Q: The target is the DUF4180 domain-containing protein from Shinella kummerowiae.

Target sequence: MDWIDMGGTKVLLLPVKGPQITTEADGNDVIGEAFSVEAELIAIPVERLGSSFLRLETRLAGTIFQKFVNYHLRCAIIGDIAPLLEGSKALRDFVRETNKGRSIWFVDDLDGLRAKLAREKA

Starting binder: SGPIVPKAELAALVKEVRRRFRETKGRDPKLARVQLHRIAFIVENRALITEEDREELIDILSQALDALGEGDNEAVAELIERLVEVAER

Structure prediction before any mutation:
């Protein structure tokens, strides 16, 4: 069970290799893992997302992100989502607006996550 | 779904929350919030308990999280004691 400290924030970093998150039950499993290490934030590599996760019509991302928020867990999606954004204005708008908040972030890499967390504390 | 948590295991988890809250003397509200949300998640999704106990535990947890947000450590401690009592009965 691997967590890392990012400037005082305890982050559960999911491995790049592992089961894809394709159902609400998969989201519950991630929440359980975060709590087992007492993490404040879950970093999910884009490779762990199923092909339907960011298709907004499935409501999968919205459902799972809301569960994270309900249990006071933050989330960062780590990696290049440009290919997914290219085909959907709705997704581009969603990512832009979601990134303005504090609960769910889309960042390119862990250095980007570290930088966003550091900016909050400054 | 996920793994089922027997009532005895839930009780042990709540007692650990109590132990850590006493040890920190309420000076780590961030830790306490994480721990109480963990208990809420387990009660709602994994605990093998009666629905009566589930409803009562969720009500107590809601009050404990509110009290924690208000900085009322005495109330938090009392509500954690009530969590232990329900989990053990």
């Amino acid at each position: 069970m691997d967590w890392i400290d990012m400037g005082g924030t305890k982050v559960l970093l999911l491995p790049v290799k592992g089961p894809q998150i394709t159902t609400e039950a998969d989201g519950n499993d991630v929440i359980g893992e975060a709590f087992s290490v007492e993490a404040e934030l879950i970093a999910i590599p884009v490779e762990r997302l199923g092909s339907s996760f960011l298709r907004l019509e499935t409501r999968l991302a919205g459902t799972i992100f809301q569960k994270f928020v309900n249990y006071h867990l933050r989330c960062a999606i780590i990696g290049d989502i440009a290919p997914l954004l290219e085909g959907s204005k709705a997704l581009r708008d969603f990512v832009r607006e979601t990134n303005k908040g504090r609960s769910i972030w889309f960042v390119d890499d862990l250095d980007g996550l570290r930088a966003k967390l550091a900016r909050e504390k400054a | 779904s996920g793994p089922i948590v027997p009532k005895a295991e839930l009780a042990a988890l709540v007692k650990e929350v109590r132990r850590r809250f006493r040890e920190t003397k309420g000076r780590d509200p961030k830790l306490a919030r994480v721990q109480l949300h963990r208990i809420a998640f387990i009660v709602e999704n994994r605990a093998l308990i009666t629905e009566e106990d589930r409803e009562e535990l969720i009500d107590i947890l809601s009050q404990a999280l509110d009290a924690l947000g208000e900085g009322d450590n005495e109330a938090v401690a009392e509500l954690i004691e009530r969590l232990v009592e329900v989990a053990e009965r």

A: All structures and binding effects here are computed from a predicted interface, not measured.

Q: What does S1E do in the binder's opening loop?

A: It ranks worse than the starting design. Serine grazes target A25; glutamate grazes A25 and D29, while binder G2 gains a backbone hydrogen bond to D29. Placing one acid near another may outweigh that gain.

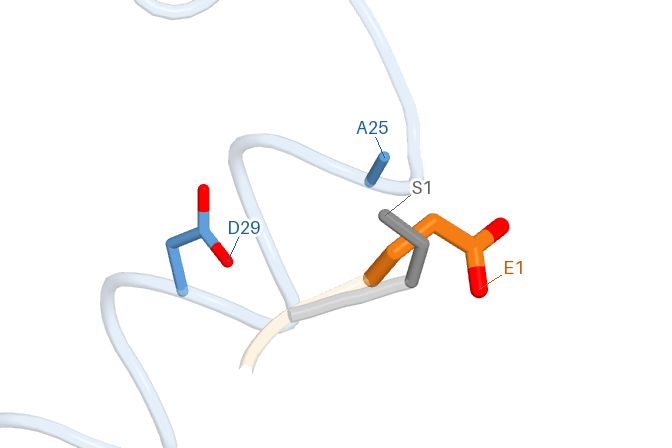
S1E near target A25 and D29, with the old side chain gray, the new one orange and target residues blue. Throughout, dashed lines are the polar contacts of just the one model drawn; the text goes by what most predictions agree on, which may be fewer bonds.

Q: And K30R/E44K/R46Q, in the binder's second helix?

A: This candidate is predicted to diminish binding sharply, and it cannot be placed reliably. Originally, K30 forms a salt bridge with target E40, E44 hydrogen-bonds to target Y71, and R46 skims target N28, D29 and G32. No single substitution can be blamed.

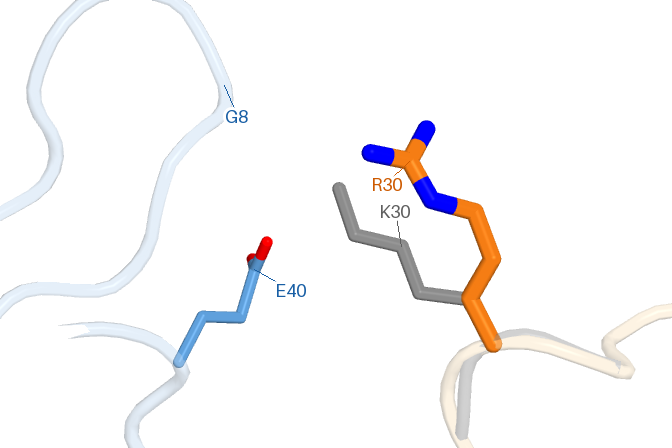
K30R overlaid on the earlier pose, with target G8 and E40.

Q: What about H37Y, on the same helix?

A: It is predicted to be beneficial and becomes the best design so far. Like histidine, tyrosine rests against target F35, Y71 and H72, but its larger ring may cover this aromatic patch more fully. Binder K30 also gains a hydrogen bond to the backbone of target G8.

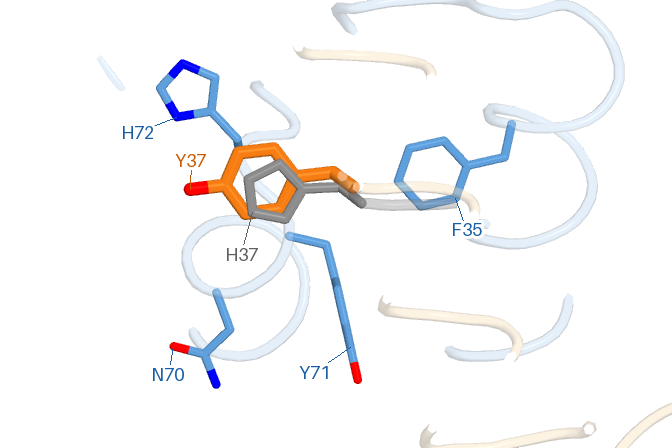
H37Y with target F35, N70, Y71 and H72.

Q: How does F41Y fare, one turn along?

A: It ranks far worse. Phenylalanine nestles among target N28, I31, G32, F35 and Y71. Tyrosine keeps most of that packing and hydrogen-bonds to the N28 backbone, but binder V34 loses contact with target F35. The site seems to suit a nonpolar ring, with little tolerance for an added hydroxyl.

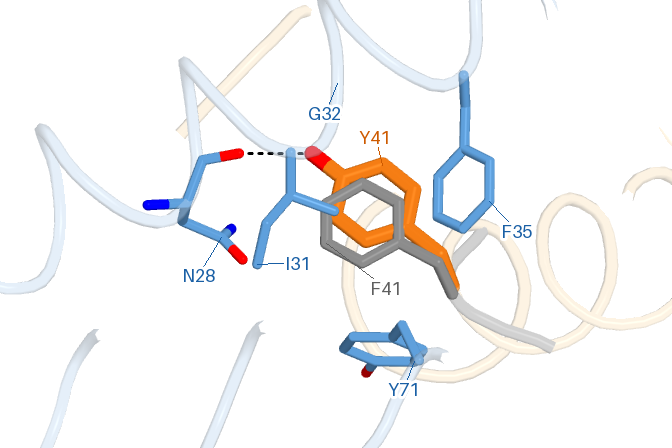
F41Y amid target N28, I31, G32, F35 and Y71.

Q: What comes of V34I/Q35L, earlier in that helix?

A: The pair is predicted to boost binding and joins Y37 in the best design so far. Position 34 still leans on target F35 and E38, and position 35 still only brushes E38. Extra nonpolar surface or a steadier helix might help, but the contacts don't reveal the cause.

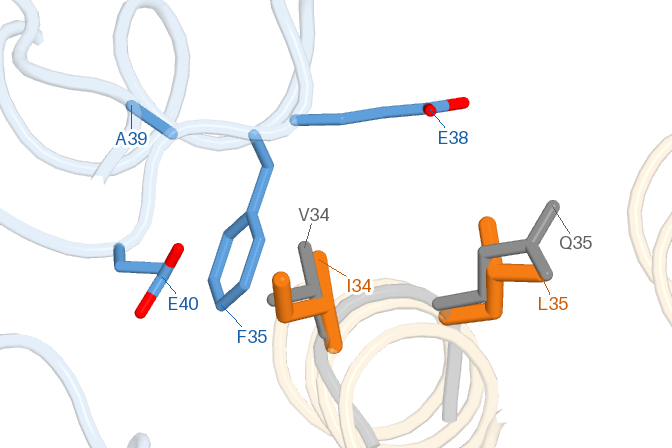
V34I/Q35L beside target F35, E38, A39 and E40.

Q: And R20M/F41Q?

A: The prediction is strongly deleterious, with no dependable binding arrangement. Methionine cannot reproduce the salt bridge from R20, in the binder's first helix, to target E38. Glutamine replaces the ring beside target I31 and F35 with a polar amide. Either loss could matter.

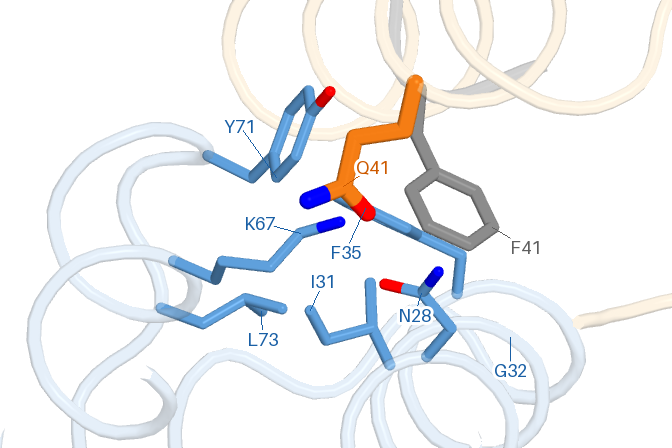
F41Q overlaid on the earlier pose, near target I31, G32, F35 and Y71.

Q: How about S1V/E44I/N45K?

A: It ranks far worse, and its placement is uncertain. In the best design so far, S1 touches target A25, E44 hydrogen-bonds to target Y71, and second-helix N45 hydrogen-bonds to target K67 and Y71. Isoleucine's side chain cannot form such bonds, and lysine might repel K67.

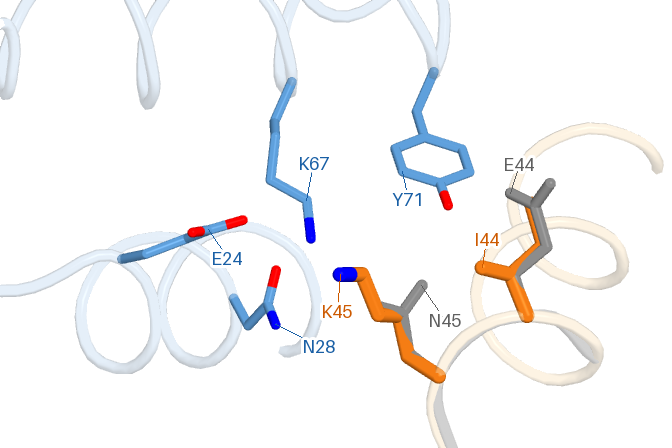
E44I/N45K overlaid on the earlier pose, with target E24, N28, K67 and Y71.

Q: What happens with Y37Q/F41Y?

A: Predicted binding diminishes greatly, and no trustworthy pose emerges. Glutamine removes the ring lying against target F35, Y71 and H72. Since F41Y is already deleterious alone, the cost of Y37Q remains unclear.

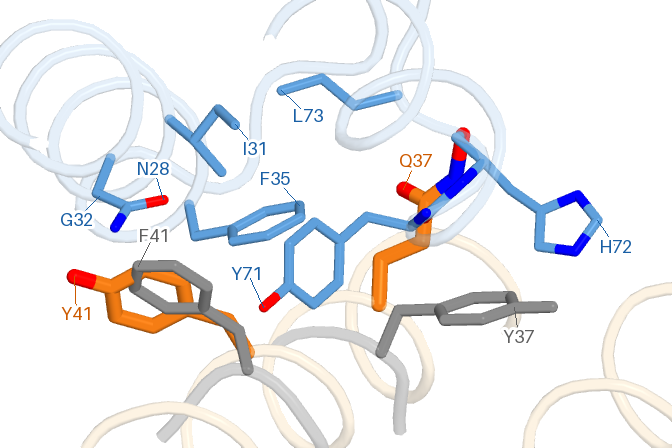
Y37Q/F41Y with target I31, F35, Y71 and H72.

Q: And S1I/F41Y/R46Q?

A: This combination is predicted to be highly deleterious. I1 lacks serine's contact with target A25, and Q46 lacks arginine's faint contacts around target D29. Y41 bonds to the target's N28 backbone but no longer rests on G32. F41Y alone could account for the decline.

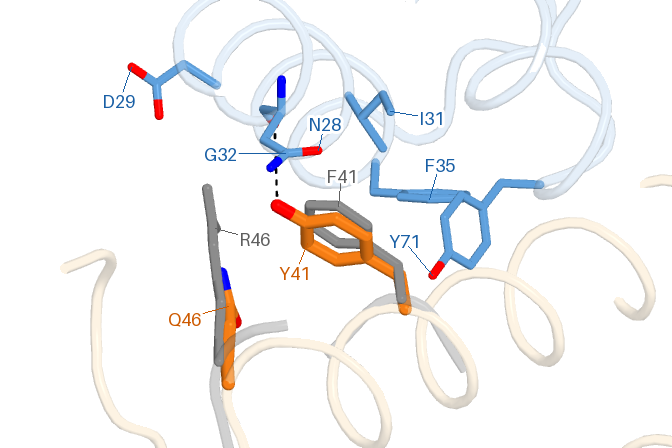
F41Y/R46Q near target N28, D29, G32 and F35.

Q: Where does R20H/N45S rank?

A: Far worse than the best design so far. Histidine, shorter and mostly uncharged, loses the salt bridge to target E38. Serine only grazes target Y71, giving up asparagine's hydrogen bonds to it and K67. Both side chains may lack the reach, though their effects aren't separated.

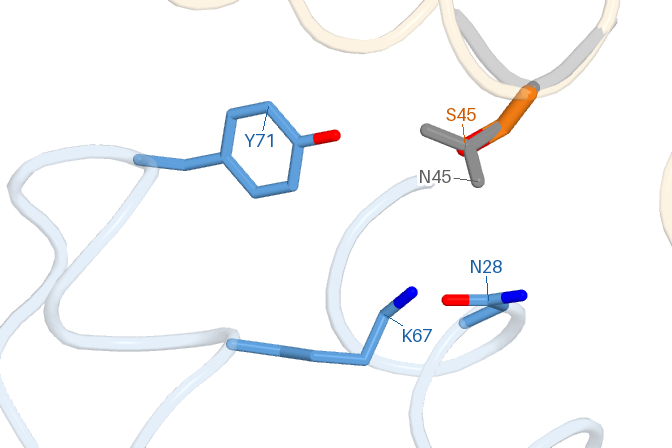
N45S with target N28, K67 and Y71.

Q: What does S1G/F41Y do?

A: It is predicted to diminish binding substantially. Glycine trades contact with target A25 for a backbone hydrogen bond to D29. Y41 again bonds to the target's N28 backbone, while binder N45 loses its bond to target K67. New hydrogen bonds evidently don't guarantee a better ranking.

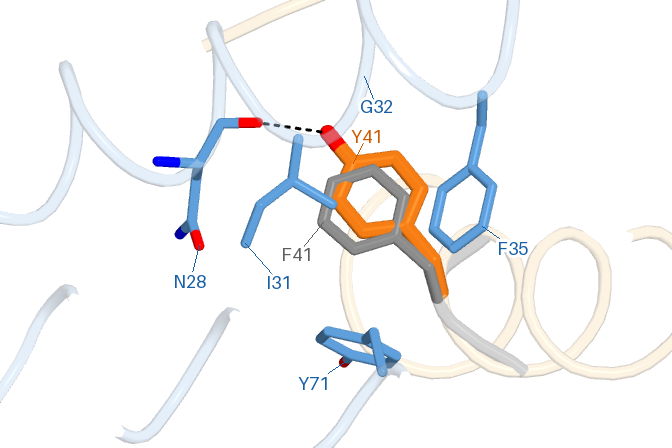
F41Y surrounded by target N28, I31, G32, F35 and Y71.

Q: And L31F/R46Q, both in the second helix?

A: Together they rank much worse. Phenylalanine presses against target E38, which leucine only skims, while Q46 drops the light contacts with target N28, D29 and G32. The ring may crowd an acidic spot, or arginine's charge near D29 may be missed. Every candidate containing R46Q has other substitutions, so this stays unresolved.

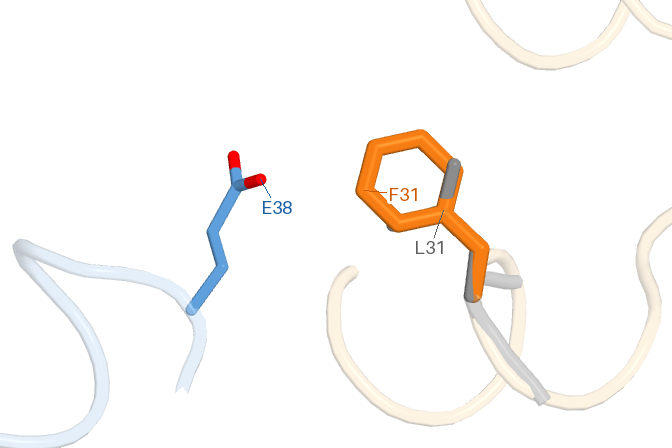
L31F beside target E38.

Q: What about P3K, in the opening loop?

A: It is predicted to be neutral and is not kept. Neither proline nor lysine makes lasting contact with the target, which may explain the indifference.

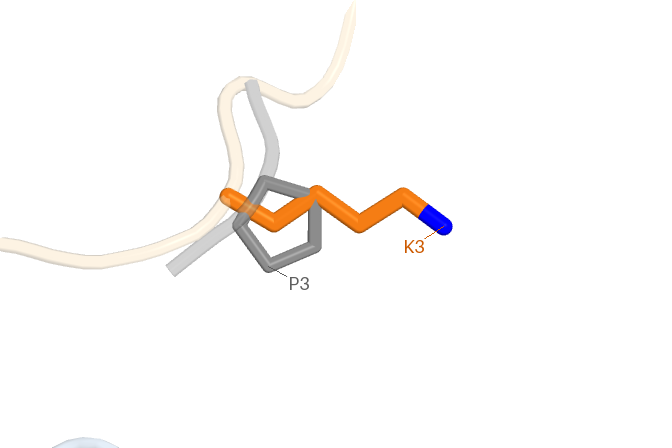
P3K, with no target residue close enough to draw.

Q: How does S1V/I34V compare?

A: It ranks worse. V1 loses serine's contact with target A25, while V34 touches target F35 and E38 as isoleucine does. This fits a preference for isoleucine at 34, but S1V could equally be responsible.

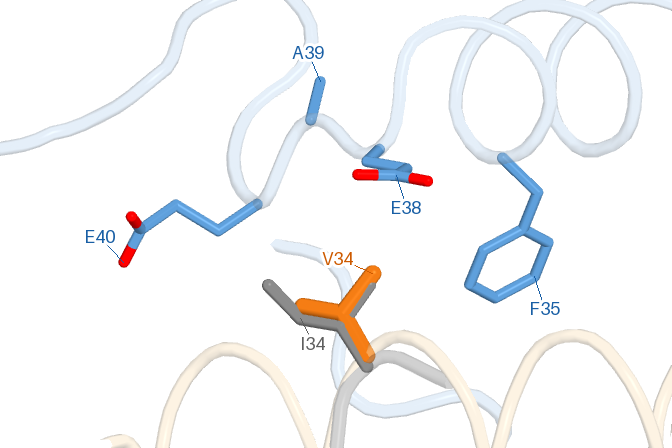
I34V with target F35, E38, A39 and E40.

Q: And F41Q/E44Q?

A: A large deleterious effect is predicted, with no reliable fit to the target. The ring beside target I31, G32 and F35 is gone, as is the charge on the side chain that bonds to target Y71. Glutamine can still hydrogen-bond, so losing the ring is the likelier cause, though that is an inference.

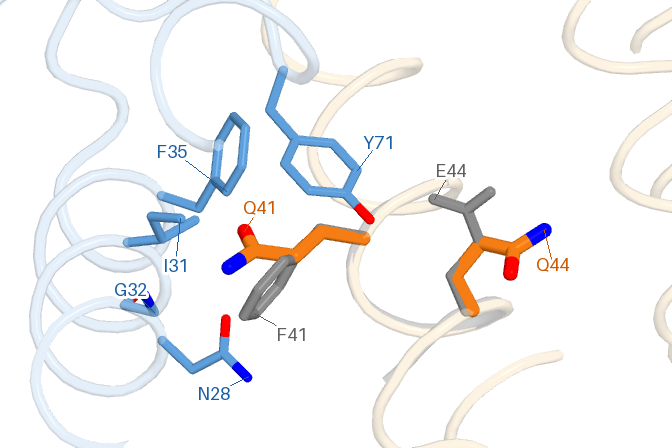
F41Q/E44Q overlaid on the earlier pose, with target N28, I31, G32, F35 and Y71.

Q: What is the outcome for S1D/F41Y/N45F?

A: It ranks far worse, and the model cannot settle on a pose. Besides including F41Y, it puts an acid where serine meets target A25 and replaces N45 with a ring unable to keep the hydrogen bonds to target K67 and Y71.

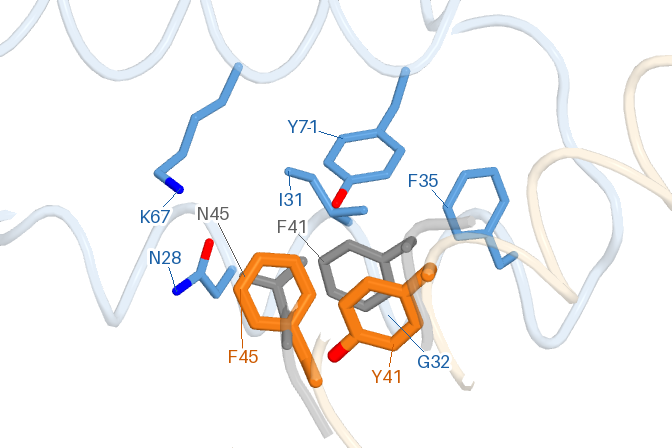
F41Y/N45F near target N28, F35, K67 and Y71.

Q: And A12E/R38K/A40L?

A: This set is predicted to boost binding and is kept. Position 12, in the first helix, stays clear of the target. In the second helix, K38 lies against target F35 as arginine does, and L40 settles onto target Y71, which alanine only grazes. Binder N45 loses its bond to target K67. Leucine's added nonpolar contact is a plausible reason for the gain, but no candidate isolates it.

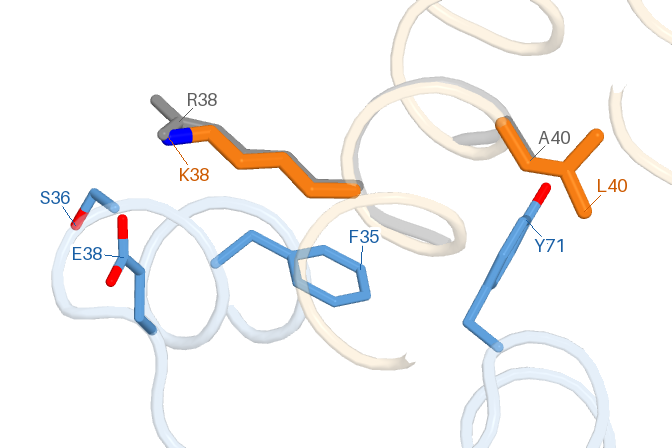
R38K/A40L with target F35, S36, E38 and Y71.

Q: Which design is best overall?

A: The one carrying A12E/V34I/Q35L/H37Y/R38K/A40L, which ranks far better than the start and has a confidently predicted interface.

Final binder: SGPIVPKAELAELVKEVRRRFRETKGRDPKLARILLYKILFIVENRALITEEDREELIDILSQALDALGEGDNEAVAELIERLVEVAER

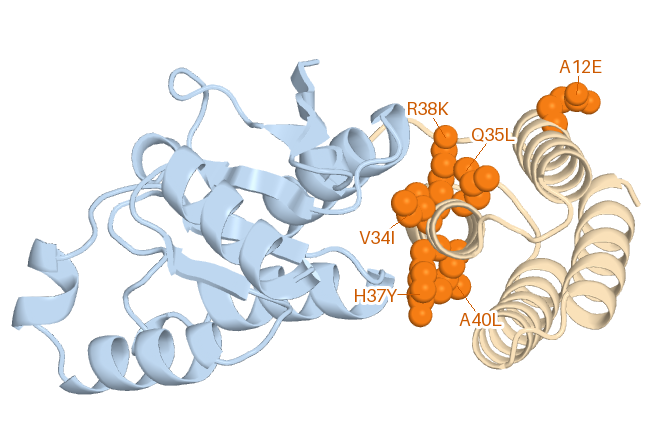
The final complex, with the target pale blue, the binder pale orange and side chains differing from the start as orange spheres.

Q: What does this target want from a binder?

A: The predictions favor a helix that covers target F35 and Y71 with aromatic and nonpolar side chains. The clearest preferences, each supported by a single substitution, are phenylalanine at binder position 41, beside target I31 and G32, and tyrosine at 37, reaching target H72. Binder I34 and L35 against target E38, K38 against F35 and L40 against Y71 extend the packing, though their individual value is uncertain.

Around that core, the favored design keeps positive R20 and K30 opposite target E38 and E40, R33 against target H72, and polar E44 and N45 hydrogen-bonded to target Y71. Candidates replacing R20, K30, E44 or N45 all rank far worse, but always with other substitutions present.

Above all, the predictions argue against a polar group at binder position 41, even one that adds a hydrogen bond. They also disfavor glutamate at position 1 near target D29 and, more tentatively, shortening or neutralizing the side chains that reach the target's charged and polar groups.